Designing a helical minibinder against PemK

This site on the growth inhibitor PemK poses a mixed chemical problem. Aromatic and aliphatic side chains that could be buried lie among arginines, lysine and glutamates, so a binder has to cover greasy surface without stranding polar groups.

Target sequence: MAKLGDAFSDDQRRESVARRLQPGAIIYVDVAFPQGRRPKYLVVAHVEHECCTFIVNSRVHPFIEAHPTLAVCQVKGDAARHPHLRHDSHIACHEVLRLPTAKVIAELAADLSRIKGKLHPEVVTEVVAAVKRAPTLSPAEQTRLADALAHHAAGGN

Starting 67-residue binder: QKRKSRREILMELLAAFQPYMRPRREKARRNGEGNDEDAYEDDEMYYFFSRQLRYQNDEDEEDDAAR

Backbone model:
Amino acid sequence: MAKLGDAFSDDQRRESVARRLQPGAIIYVDVAFPQGRRPKYLVVAHVEHECCTFIVNSRVHPFIEAHPTLAVCQVKGDAARHPHLRHDSHIACHEVLRLPTAKVIAELAADLSRIKGKLHPEVVTEVVAAVKRAPTLSPAEQTRLADALAHHAAGGN
Amino acid sequence: QKRKSRREILMELLAAFQPYMRPRREKARRNGEGNDEDAYEDDEMYYFFSRQLRYQNDEDEEDDAAR
Repeated sequence: MAKLGDAFSDDQRRESVARRLQPGAIIYVDVAFPQGRRPKYLVVAHVEHECCTFIVNSRVHPFIEAHPTLAVCQVKGDAARHPHLRHDSHIACHEVLRLPTAKVIAELAADLSRIKGKLHPEVVTEVVAAVKRAPTLSPAEQTRLADALAHHAAGGN
Repeated sequence: QKRKSRREILMELLAAFQPYMRPRREKARRNGEGNDEDAYEDDEMYYFFSRQLRYQNDEDEEDDAAR
């Protein structure tokens, strides 16, 4: 007989994930691109019906380096303070990737190792400043994301 | 309006990015970095710029409909 706990554990895992899926969280999830699905490290900035996230990259793309308005929106996430990142990384705060929250919760609940910790508070502060500088985000997005991140940084978790 | 709008900025970035989308020696140069799964690929970045422009267009349509 399959244990009832398997179904109960799934609900508990989803509830646990929902509590950890907060602004500042780092997650590793599959993203659907036109060319196919690719896993990406993401920083969660805001959570409601959609997760608003920033992509985390191994290096700053040459196009971004050549465009100061984008370059000033890149925030370094060093491996020393973020042990679950594989290397020093760059958080691209000029662009928001929106994912359905229910799908993110399901993917993380299926594999908790996809939850990669949280941004260091000092880095969260840098991300907030970068969001406010991002001309590619609407004023409403800038305010919503910056407020959500700053609230969690000030209160811890 | 004296400053560039978000739409104008996105359109300029998208236009400036077009040369990176050509399947040429620039992609071959990145093949030495092909083991770097965490790199931001050209096609991924183009996709994000175009999505941001679509979000802006959707907002404009909603504003027009609200009149």

All structures here are models, and every effect on binding comes from a calculated assessment of the interface, with no experiment behind it. Each variant is compared with the template, the best design so far, and mutations are always in the binder.

F17L with E44D leaves computed binding about level. In the first helix, Leu17 keeps the old phenylalanine's contact with target Phe63 but loses His61. In the second, the shorter Asp44 still pairs with target Arg38 but no longer with Lys40. The template stays.

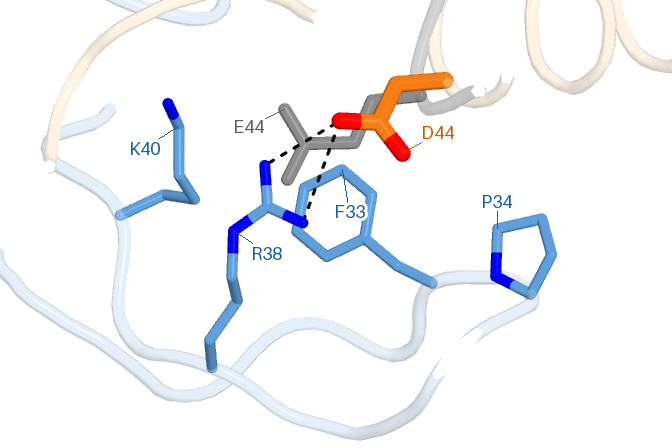
E44D beside target Phe33, Arg38 and Lys40, with the old side chain gray, the new one orange and target residues blue. In every panel, a dashed line is a polar contact in that particular model; the description keeps to bonds found in a majority of the models.

R6W plus R51V also ranks about the same. Trp6 lies against target Leu137 and Ser138 as the arginine did, but gives up Thr136. Binder Arg51 only grazed target Leu97 and Arg98, so valine probably has little to lose.

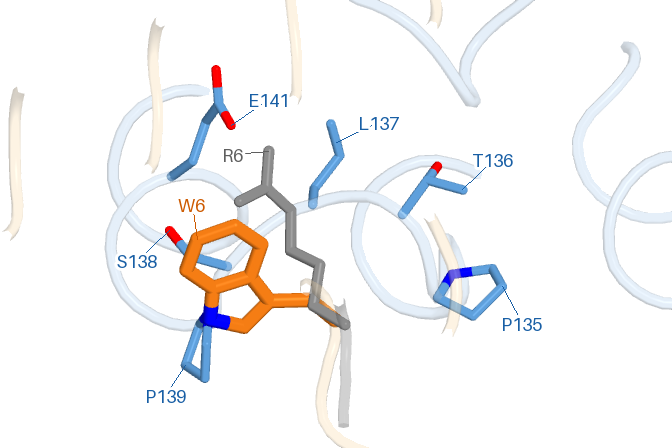
R6W near target Thr136, Leu137 and Ser138.

Y20W alone makes no real difference to the ranking. The larger ring stays on target Phe63 and trades His61 for Pro62 and Ala66, apparently an even exchange.

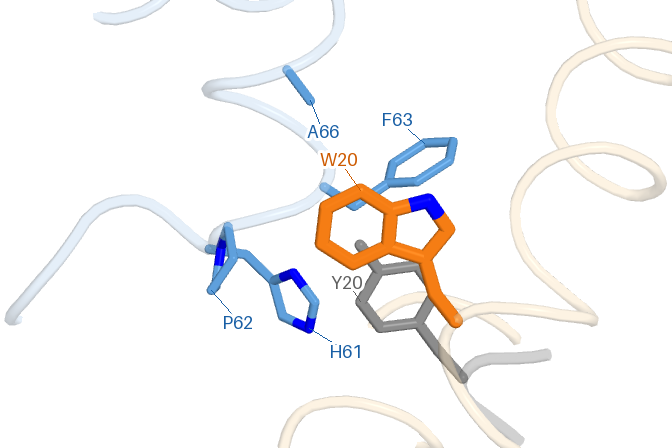
Y20W with target His61, Pro62, Phe63 and Ala66.

D38H is an equally good predicted binder. Binder Asp38 had a salt bridge to target Arg86 and a hydrogen bond to His87. Histidine drops both and touches target Tyr28, while keeping Tyr41 and the backbone bond to Ser58, so the acid seems dispensable here.

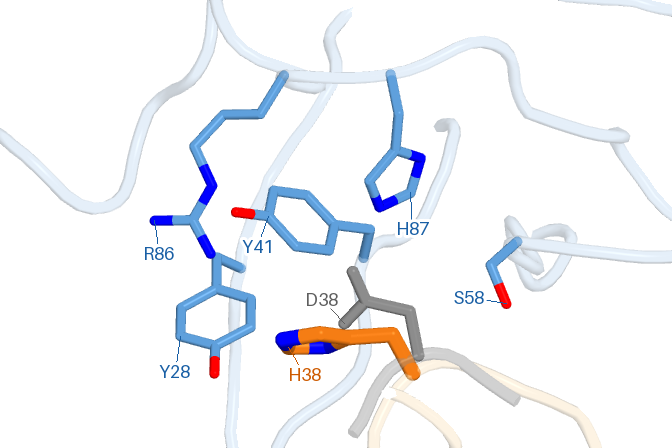
D38H among target Tyr28, Tyr41, Ser58, Arg86 and His87.

With L10D and F49Y, computed binding goes down. Binder Leu10 rested on target Thr136, and binder Phe49 on target Phe63. The variant cannot be placed reliably, so its contacts are unknown. Both mutations add polarity to nonpolar contacts, and either could be responsible.

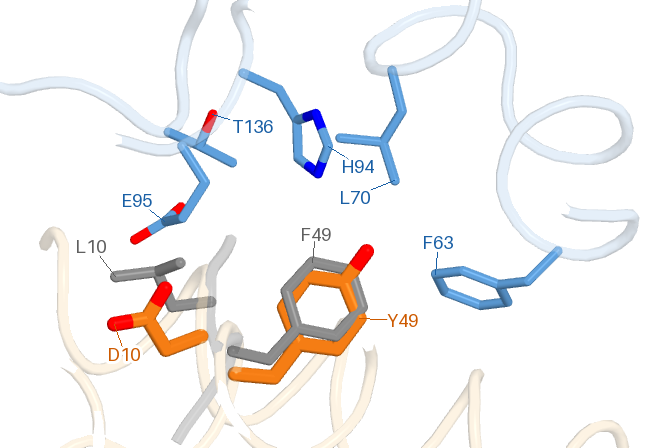
F49Y and L10D, with target Phe63, Leu70 and Thr136.

L13P is a poorer predicted binder, again without a trustworthy pose. Binder Leu13 sat against target Phe63, His67 and Leu70. Proline lacks both leucine's reach and a backbone NH, so it may spoil the first helix as well as this contact.

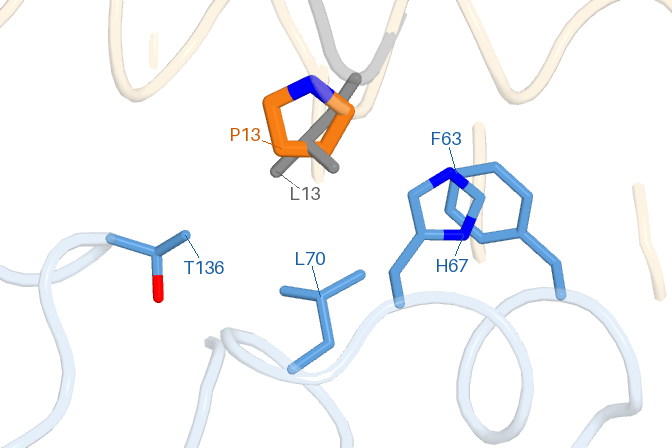
L13P near target Phe63, His67 and Leu70.

Combining R6Y, E41W and D43H leaves the rank essentially unchanged. The binder shifts, Tyr6 adds a hydrogen bond to the backbone of target Thr136, and Trp41 spreads over target Asn57 and Arg59 through His61. His43, however, loses the aspartate's bonds to target Gln35 and Arg38. Gains and losses may cancel, and the starting design remains the template.

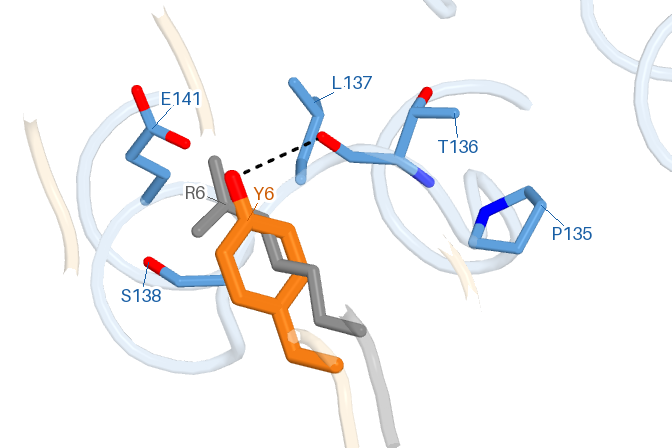
R6Y beside target Thr136, Leu137 and Ser138.

F17L, Y20W and Y40I together rank far higher. Leu17 touches target Phe63, and Trp20 covers His61, Pro62 and Phe63. Binder Tyr40 had contacted target Ile55, Asn57 and Ile64 and bonded to Glu95, whereas Ile40 leans on Arg38. Binder Asp38 and Glu41 now pair with target Arg59. Removing the tyrosine may let the second helix settle better, but although the other two mutations appeared in neutral variants, Y40I is not tested alone. All three enter the template.

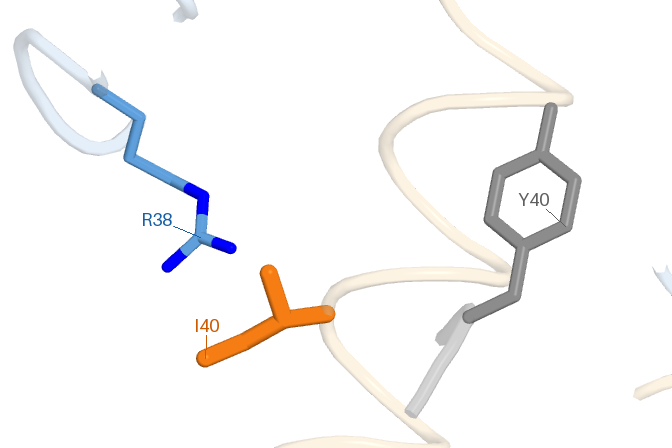
Y40I near target Arg38, with the old binder laid onto the new pose.

Adding M45L and F48M raises computed binding further. Both second-helix positions keep their partners: target His61, Phe63 and Ile64 for Leu45, and target Phe33, Ile55, Glu95 and Leu97 for Met48. Binder Phe49 also gains target Leu70. A subtly better hydrophobic fit is plausible, though the credit cannot be divided. Both are carried forward.

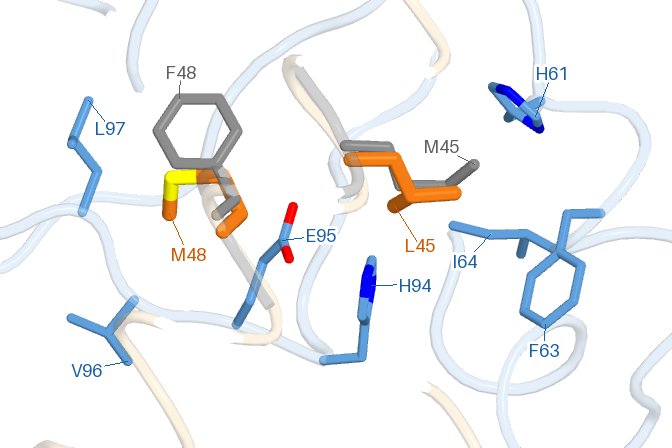
F48M and M45L against target His61, Phe63, Ile64, Glu95 and Leu97.

I9V with E44A ranks level with this template. Val9 retains the isoleucine's contact with target Pro135. Ala44 still touches target Phe33 but forfeits the salt bridges to Arg38 and Lys40, which suggests that they contribute little net binding in the model.

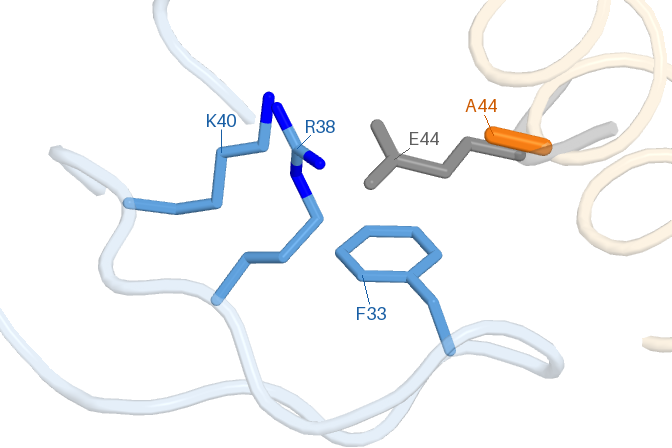
E44A with target Phe33, Arg38 and Lys40.

E44D paired with Q52N ranks lower. Asp44 again loses target Lys40. Binder Gln52, in the second helix, hydrogen-bonded to both the Thr136 backbone and Glu141 of the target. The shorter Asn52 keeps the first bond and touches Glu95, but misses Glu141. That lost reach is the likelier cause, since removing the acid at 44 was tolerated.

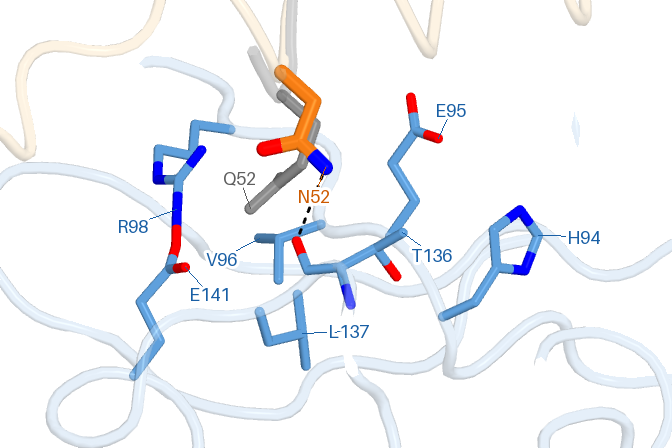
Q52N among target Glu95, Thr136 and Glu141.

P23R gives a better predicted binder and joins the template. Neither residue makes a lasting contact with the target, so the contacts do not explain the gain. Taking a proline out of the first helix may stabilize it.

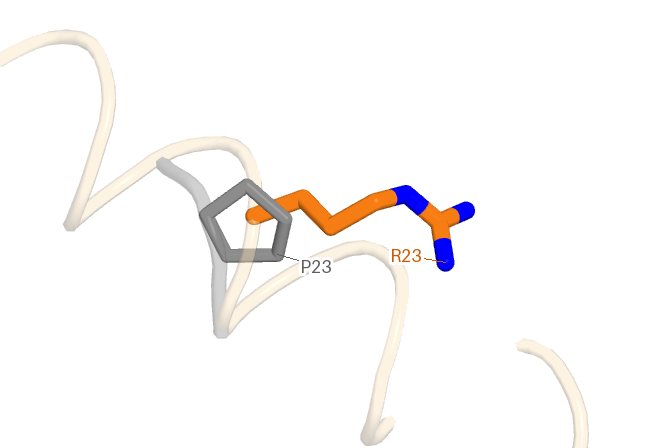
P23R, with no target residue close enough to be drawn.

With K4P, E44D and Q52F, computed binding falls sharply. Position 4, in a loop, stays clear of the target, and Asp44 loses target Lys40. Phe52 lies against target Glu95, Val96, Thr136 and Leu137, but cannot make glutamine's hydrogen bonds. The three effects cannot be separated from this variant alone.

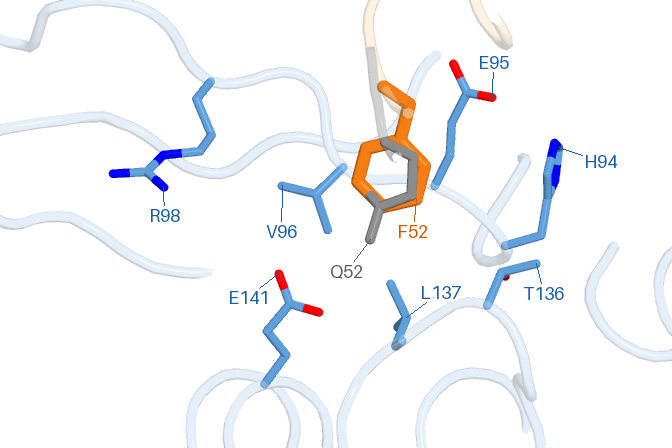
Q52F with target Glu95, Val96, Thr136 and Leu137.

Q52F by itself ranks far lower, so it is enough to account for such a drop. The ring contacts target Glu95, Thr136 and Leu137, while the bonds to the Thr136 backbone and Glu141 vanish. It probably covers polar groups without offering them a partner, a cost that hydrophobic contact does not repay.

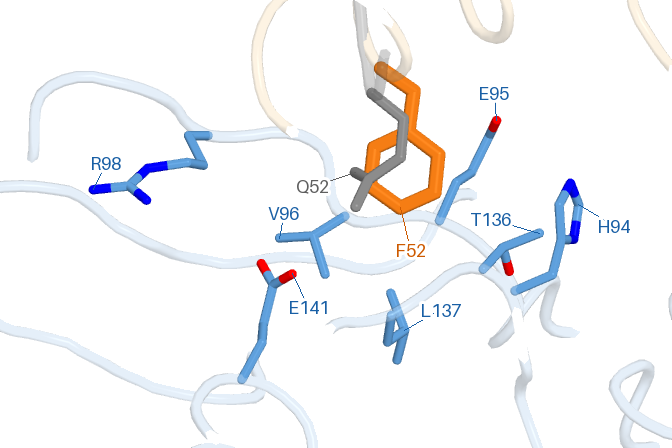
Q52F near target Glu95, Thr136, Leu137 and Glu141.

F49D is a much poorer predicted binder. Binder Phe49 nestled against target Phe63 and Leu70. With aspartate the binder shifts, position 49 merely brushes target Pro34, and binder Leu13 also comes off Phe63. A charge seems unable to replace the ring on this greasy patch.

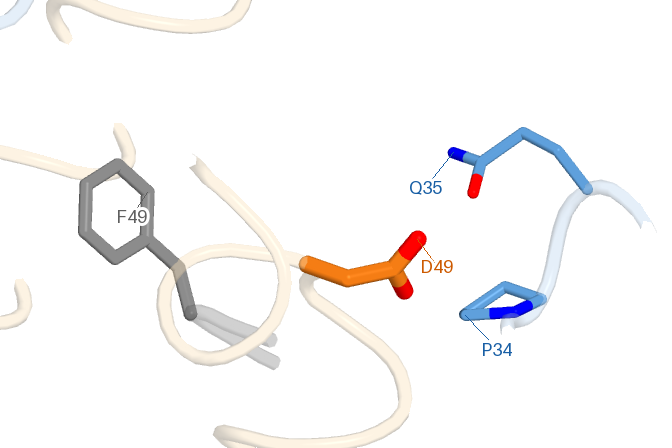
F49D near target Pro34 and Gln35, with the old binder laid onto the new pose.

D42S plus E44D sends computed binding far down. Ser42 keeps the aspartate's hydrogen bond to target His61, and Asp44 this time keeps both salt bridges. Binder Glu37 and Ile40 lose target Arg38, but the contacts offer no clear explanation for so large a fall.

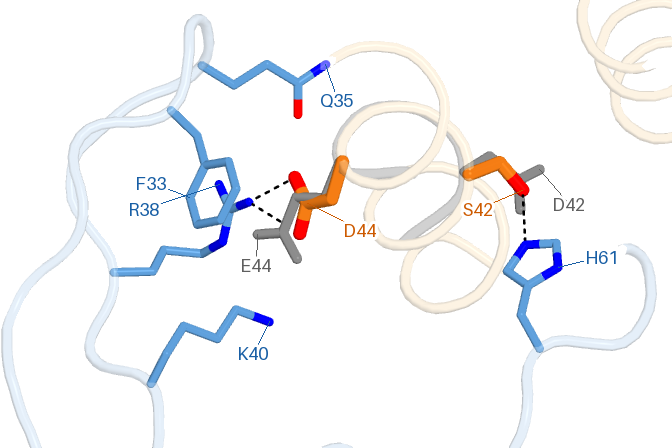
E44D and D42S with target Arg38, Lys40 and His61.

R25K with Q52F ranks far below the template. Neither arginine nor lysine at 25 engages the target, while Phe52 again gives up the bonds to target Thr136 and Glu141, much as it does alone.

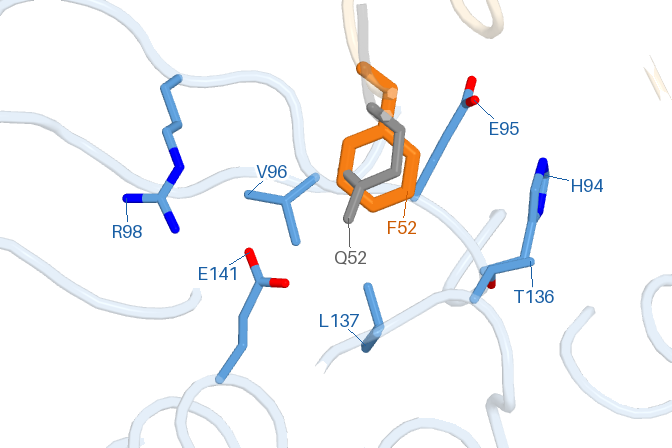
Q52F beside target Glu95, Thr136 and Glu141.

E44D on its own leaves computed binding about where it was. Asp44 holds target Phe33 and Arg38 and releases Lys40. Binder Glu37 and Ile40 lose target Arg38 here too, without evident cost. This points toward Q52N and D42S in the earlier pairs, although neither is isolated. The charge of binder Asp42 may matter beyond its hydrogen bond.

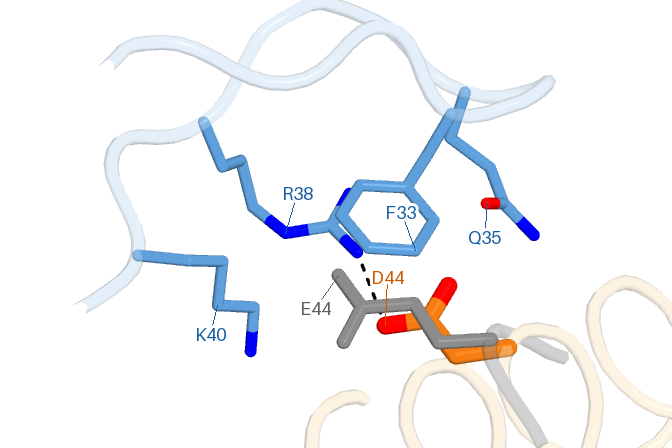
E44D with target Phe33, Arg38 and Lys40.

D42S with Q52F is a far poorer predicted binder. Ser42 still bonds to target His61, and Phe52 again swaps hydrogen bonds for contact around target Glu95 and Leu137. A new bond from binder Gln56 to target Glu141 does not rescue it. Because Q52F is so costly alone, this says little about Ser42.

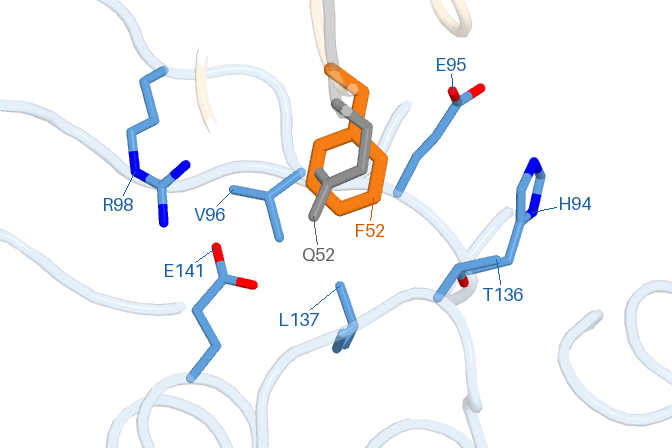
Q52F among target Glu95, Val96, Thr136, Leu137 and Glu141.

The best design overall carries F17L, Y20W, P23R, Y40I, M45L and F48M. It ranks far above the start, and its interface is predicted with confidence.

Its sequence: QKRKSRREILMELLAALQPWMRRRREKARRNGEGNDEDAIEDDELYYMFSRQLRYQNDEDEEDDAAR

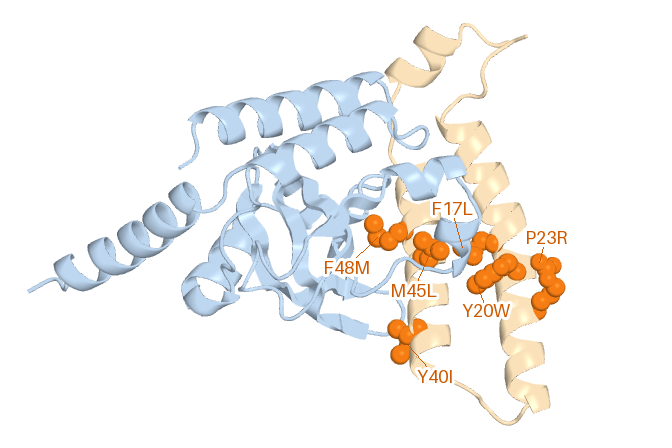
The whole final complex, with the target pale blue, the binder pale orange and side chains that differ from the start as orange spheres.

The predictions favor a hydrophobic cluster around target Phe63, built from binder Leu13, Leu17, Trp20, Leu45 and Phe49, with Met48 covering the neighboring Phe33, Ile55 and Leu97 patch. Binder position 52 wants a polar side chain long enough to bridge the target's Thr136 backbone and Glu141, as glutamine does. Aspartate is the safer choice at 42, facing target His61, and isoleucine at 40 belongs to the most successful combination. Positions 6 and 44 look tolerant. The predictions argue against proline at 13 or 23 in the first helix, a charge at 49, and phenylalanine at 52, where the target appears to need hydrogen-bond partners.